Designing a minibinder for a ubiquitin-like domain

The target is a ubiquitin-like domain-containing protein from Eubacteriales, possibly just one domain of it. Its binding site joins an acidic strand to a neighbouring helix with a largely nonpolar face. All structures and binding effects described here are inferred by computation, not observed.

Target sequence: MNRERAVIYFTMRLKNGKKREVDLDVPLTITANELVVGLNSAYHLGINTEDIKHCFLKAENPIALLRGNKTLADYKVMNGTRITFVEGEQ

Starting binder, 68 residues: SNYIVMPFEKEINGKIRLIFVEIPKKVLKLIKEGKISSEEVETTLADGIKVEEDINELSEEEKKMLNQ

A model of the two together, with the target as the first chain:
Amino acid sequence: MNRERAVIYFTMRLKNGKKREVDLDVPLTITANELVVGLNSAYHLGINTEDIKHCFLKAENPIALLRGNKTLADYKVMNGTRITFVEGEQ
Amino acid sequence: SNYIVMPFEKEINGKIRLIFVEIPKKVLKLIKEGKISSEEVETTLADGIKVEEDINELSEEEKKMLNQ
Repeated sequence: MNRERAVIYFTMRLKNGKKREVDLDVPLTITANELVVGLNSAYHLGINTEDIKHCFLKAENPIALLRGNKTLADYKVMNGTRITFVEGEQ
Repeated sequence: SNYIVMPFEKEINGKIRLIFVEIPKKVLKLIKEGKISSEEVETTLADGIKVEEDINELSEEEKKMLNQ
């Protein structure tokens, strides 16, 4: 049974200059789109999920743009991967 | 796919952690029909990460509820 999970670090940089940092516990079997939708729902990021193919998250460790229907495992997301959302940035 | 992905908050060591869980569509249907509460599922999923395996261990009465 291949149900690996990772703890990753999510940083939100909001328009008012505020920064929020949250730990995420994620299954590596989910897609980047599923991660985007879930974060948008939880934190009301103002992401237009009707146009999901233009939505992405910046990742470090490893460096990638998380988007589309590839899984987090496909992007090689691991414990300690850092992801960032910047409000107003595409 | 037989699952949807949902986040739930859980406090761990005084910090909030957002836990993403794959929820079987059968369980989601029961929530929408009011047969189990979303609060019960959120608590169970936040504490137990292996939801699929937990469903397979349901009592016969619970299995009947899921398959109706």

The binder's second strand pairs with the target strand carrying D23 and D25, while its first strand reaches the target helix at E34 and G38. Every replacement is made in the binder, and each variant is compared with the reference, the best design so far.

1. On the binder's second strand, R17 touches target V7, D23 and D25, forming a salt bridge with D23. L18 pairs its backbone with target D23 and D25 and rests against L24, A42 and Y43. Does R17M with L18S make a better binder? Result: No, a far poorer one is predicted. The model finds no reliable placement for it. Methionine cannot form the salt bridge and serine offers little nonpolar surface, so either loss could be responsible.

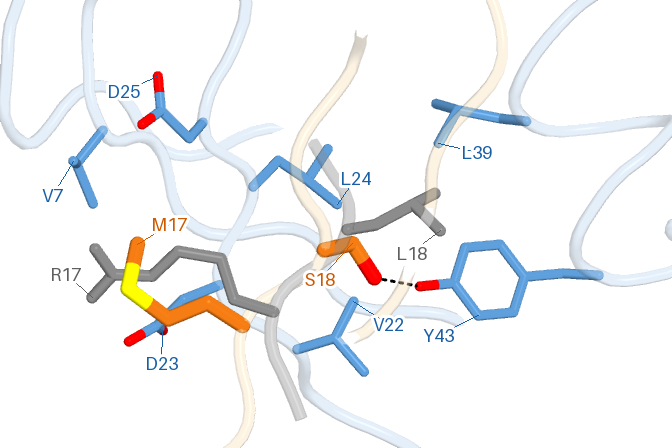
R17M and L18S near target D23, L24, D25 and Y43, with old side chains gray, new ones orange and target residues blue. Each close-up shows one of several predicted models, with close polar atoms joined by dashes; the text counts only contacts that most of the models share.

2. Further along that strand, F20 lies against target V26, L35, G38 and L39, and its backbone hydrogen-bonds to R5 and D25. Binder E22 hydrogen-bonds to target T29 and touches I30. Do F20V and E22A help the binder stick? Result: No, predicted binding is much worse. No dependable complex emerges. Both side chains shrink, probably leaving a nonpolar hollow underfilled and a hydrogen bond unmade.

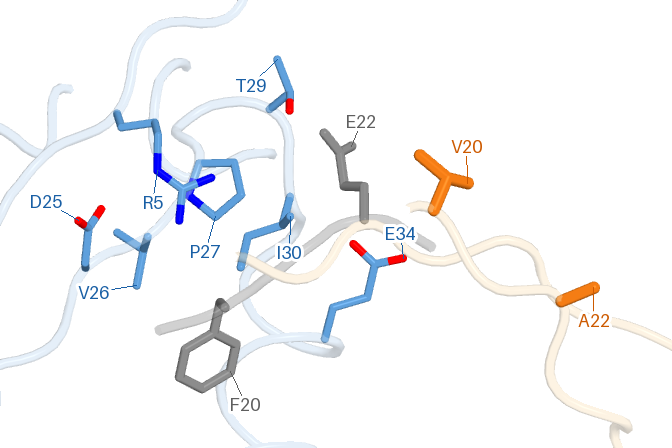
F20V and E22A, laid onto the earlier pose, near target V26, T29 and I30.

3. V5, on the binder's first strand, contacts target I30 and E34, while F20 covers the patch around target L35. Is binding better or worse after V5L and F20K? Result: Far worse, by prediction. The binder's position becomes uncertain. Burying a charged lysine is a plausible cause, though the larger leucine may contribute.

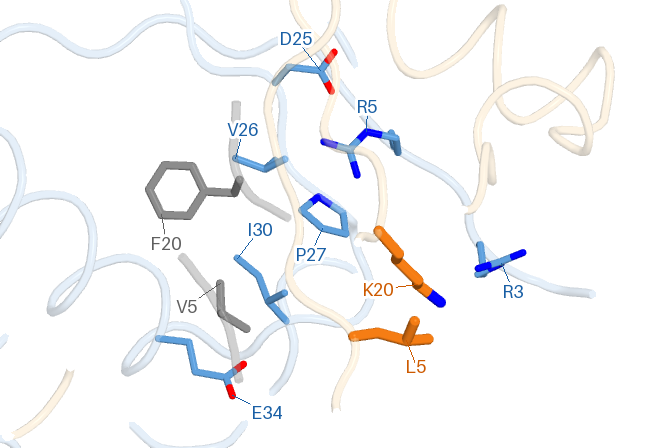
V5L and F20K, laid onto the earlier pose, near target V26, I30 and E34.

4. N56 sits in a binder loop with no lasting target contact. Is N56T worth synthesizing for tighter binding? Result: Probably not, as predicted binding looks unchanged. Threonine also stays off the target, consistent with a mild exchange outside the interface.

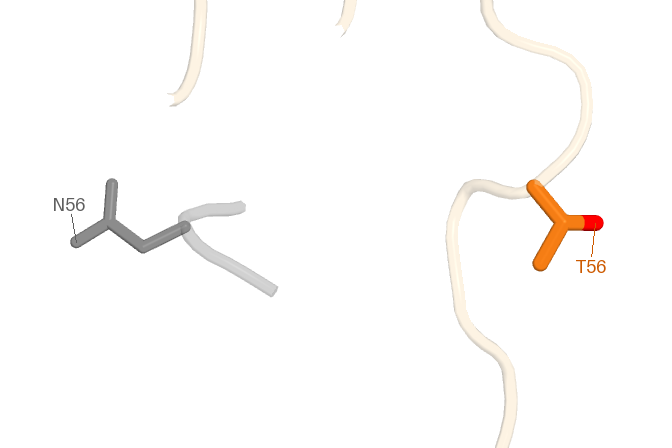
N56T, with the old binder laid onto the new pose and no target residue near enough to draw.

5. Binder V5 offers a small nonpolar side chain to target I30 and E34. What is the verdict on V5H: tighter, looser or the same? Result: Looser, the model predicts. Histidine still touches target I30 and gains a hydrogen bond to E34, but binder E22 loses its contact with I30. The bulkier, more polar ring may disturb the local fit by more than the new bond repays.

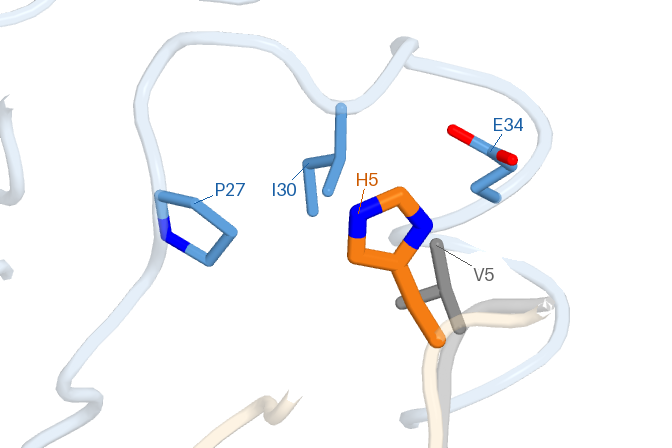
V5H beside target P27, I30 and E34.

6. A46 lies in a binder loop and has no steady contact with the target. In which direction does A46K push binding? Result: Nowhere; predicted binding stays about level. The lysine finds no regular partner either, so its charge apparently adds nothing.

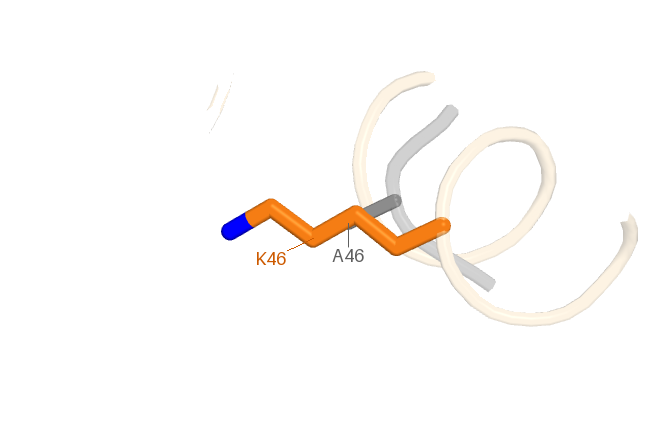
A46K, with no target residue near enough to draw.

7. On the pairing strand, binder I16 only grazes target V22 and D23, and I19 leans on target D25. Does I16V with I19F make a better binder? Result: No, the two designs are predicted to be on par. Valine and phenylalanine keep the same contacts. Both suit a strand, and these positions seem to tolerate some change in size.

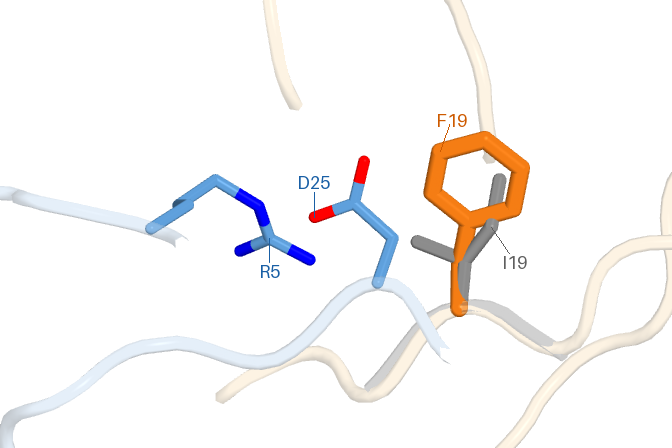
I19F beside target R5 and D25.

8. Binder L18 reaches target L24, A42 and Y43, and its neighbour I19 touches D25. Do L18V and I19N improve the grip? Result: No, they weaken predicted binding. The complex cannot be placed with confidence. Valine may be too short to reach the target helix, and asparagine favors strands less than isoleucine does, but the two effects cannot be separated.

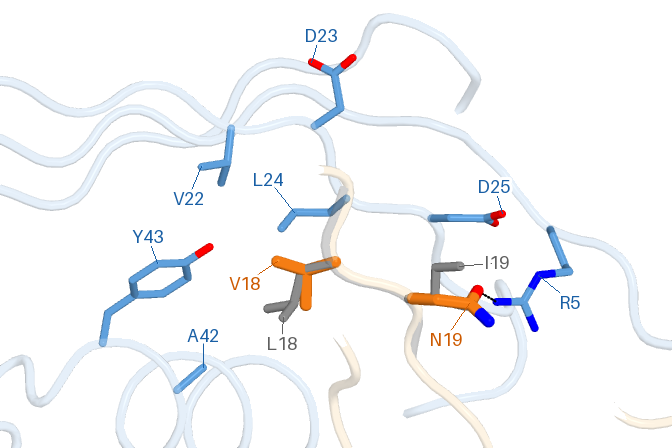
L18V and I19N near target L24, D25, A42 and Y43.

9. Binder V5 sits against target I30 and E34, whereas E52, on the fourth strand, makes no lasting target contact. Is binding better or worse after V5E and E52M? Result: Much worse, in the prediction. No convincing arrangement is found. A glutamate beside target E34 could be repelled, although E52M may also play a part.

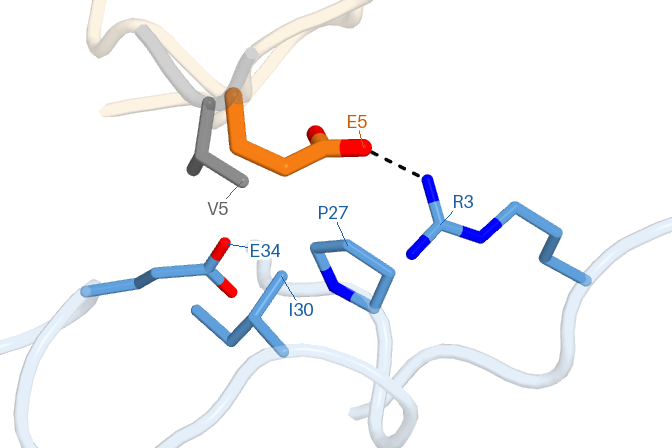
V5E near target P27, I30 and E34.

10. P7, on the binder's first strand, touches target G38, and R17 forms the salt bridge to target D23. Is the P7N, R17Y variant worth making? Result: No, it is expected to bind far worse. Its docking is unresolved. Tyrosine removes a positive charge beside two target aspartates, while asparagine gives up proline's rigidity and nonpolar surface; either could matter.

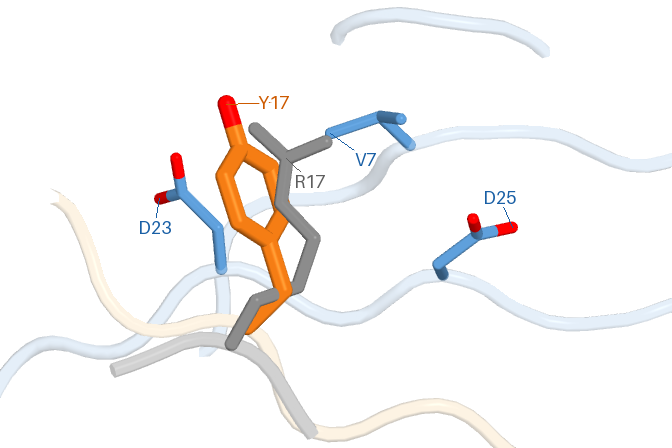
R17Y near target V7, D23 and D25.

11. Binder F20 spreads its ring over target V26, L35, G38 and L39. Tighter, looser or the same with F20D alone? Result: Far looser, as modelled. No trustworthy binding mode remains, and here a single replacement is responsible. A short, charged side chain probably cannot fill this nonpolar hollow, which fits the earlier variants carrying valine or lysine here.

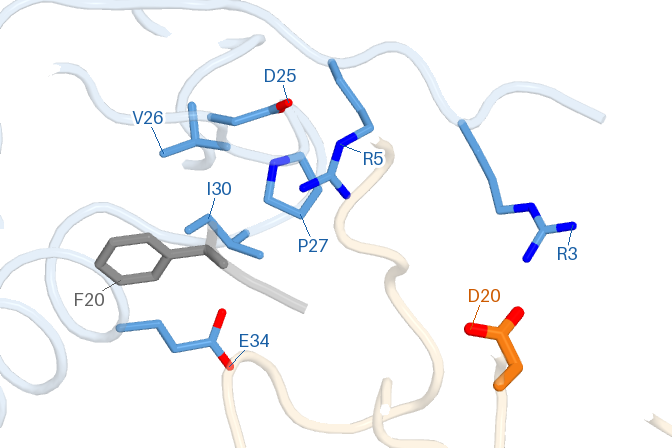
F20D, laid onto the earlier pose, near target D25, V26 and I30.

12. Binder E22 meets target T29 and I30, while E57 sits in a loop without steady target contact. Which way do E22K and E57K push binding? Result: Upward, by prediction, and this variant becomes the reference with both replacements. K22 hydrogen-bonds to target T29, touches I30 and adds a contact with P27; K57 stays clear. Lysine's long nonpolar stem may suit this spot, and less negative charge may help near the acidic site, but neither replacement can take sole credit.

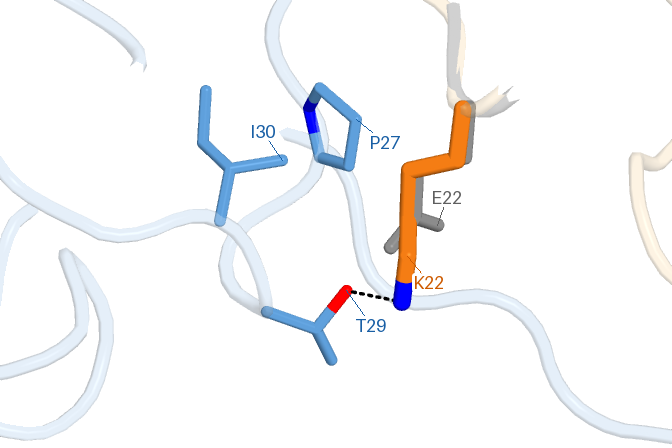
E22K beside target P27, T29 and I30.

13. Binder L18 nestles against target L24, A42 and Y43, and K22 now touches target P27, T29 and I30. Does L18R with K22E make a better binder? Result: No, the prediction is a much poorer one. It has no well-defined position on the target. Since earlier designs dock with E22, suspicion falls mainly on arginine, which brings charge and length to a nonpolar site.

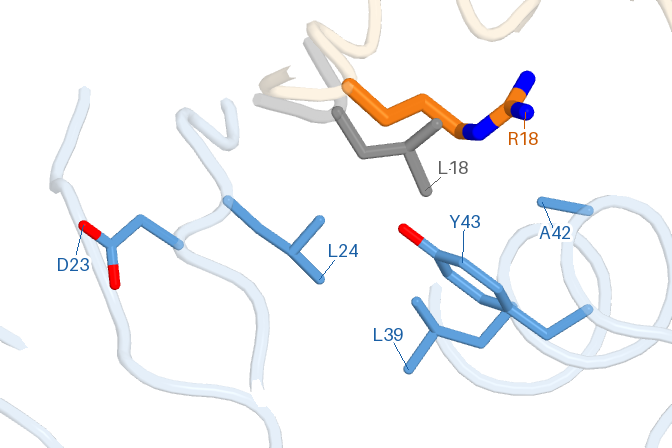
L18R near target L24, L39, A42 and Y43.

14. Binder V5 and F20 supply nonpolar contacts around target I30 and L35, respectively. Do V5N and F20R make the binder stick better? Result: No, computed binding falls sharply. The model again cannot settle on a complex. Both replacements are polar, and arginine likely suits the hollow poorly, though asparagine's share is unknown.

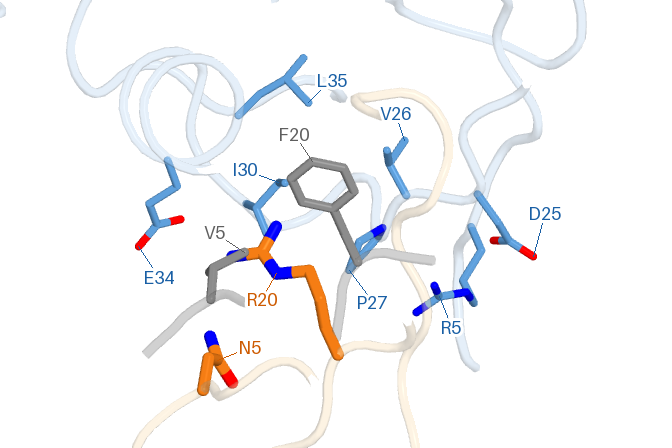
V5N and F20R, laid onto the earlier pose, near target V26, I30, E34 and L35.

15. Neither E39, on the binder's third strand, nor N56, in a loop, touches the target steadily. Is binding better or worse after E39Y and N56T? Result: Far better, the model predicts, and both enter the reference. Neither new residue makes a steady contact, yet the interface shifts. Binder R17 moves its salt bridge from target D23 to D25 and leaves V7, and binder I19 loses its contact with D25. Binder T43 now touches target R5, and the backbone of binder T44 hydrogen-bonds to target N2. N56T changes little in variant 4, which points toward E39Y or the combination, perhaps acting through the binder's fold.

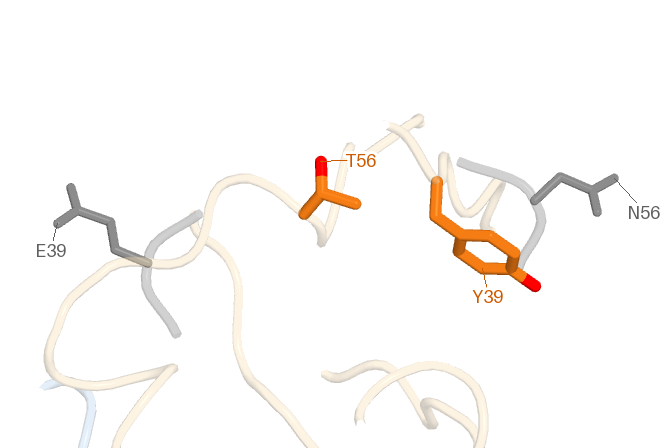
E39Y and N56T, with the old binder laid onto the new pose and no target residue near enough to draw.

16. D54, on the binder's fourth strand, has no steady partner on the target. Is D54E worth synthesizing? Result: Yes, likely so; predicted binding improves, and the replacement is kept. E54 also stays off the target. Elsewhere, binder P7 gains a contact with target A42 and binder F20 with target L24, while binder M65 loses one with target S41. Glutamate suits strands better than aspartate, but the contacts do not explain how the effect reaches the interface.

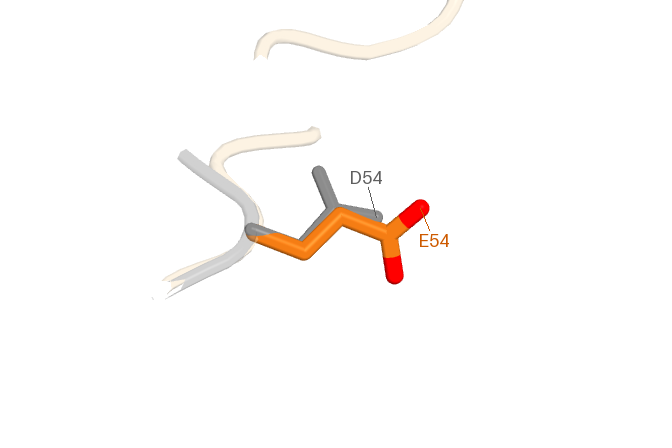
D54E, with no target residue near enough to draw.

The best design overall is variant 16, carrying E22K, E39Y, D54E, N56T and E57K. Its interface is modelled with confidence, and it is predicted to bind far better than the start.

Final sequence: SNYIVMPFEKEINGKIRLIFVKIPKKVLKLIKEGKISSYEVETTLADGIKVEEEITKLSEEEKKMLNQ

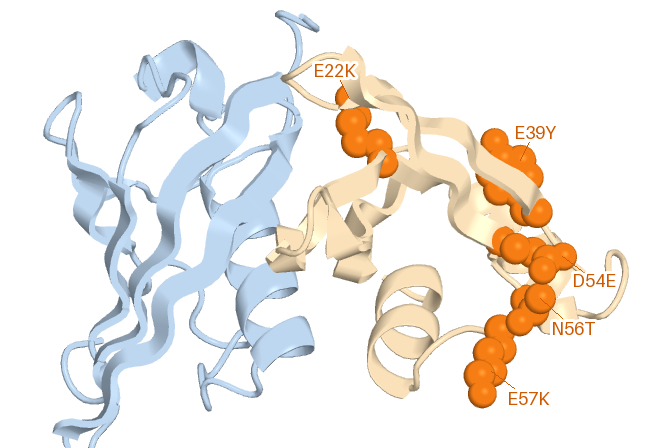
The final complex, with the target pale blue, the binder pale orange and side chains that differ from the start as orange spheres.

What does this target want? The predictions favor a binder strand whose backbone pairs with target D23 and D25, anchored by two large nonpolar side chains. F20 covers target L24, V26, L35, G38 and L39, and L18 meets target L24, A42 and Y43. Every variant that shrinks or charges either anchor fares worse, although only F20D is tested alone.

Around that core, the predictions favor compact V5 beside target I30 and E34, P7 against the helix, positive R17 near the aspartates, and K22 at target P27, T29 and I30. In the final model, binder K15 also forms a salt bridge with target D23, Y3 hydrogen-bonds to target E34, and binder residues 43 to 46 engage the target's N-terminal segment.

The changes to avoid are small or charged side chains at the anchors, polar ones at binder position 5 and, less certainly, loss of the charge at 17. Positions outside the interface still deserve attention, since every variant with a predicted gain changes at least one of them.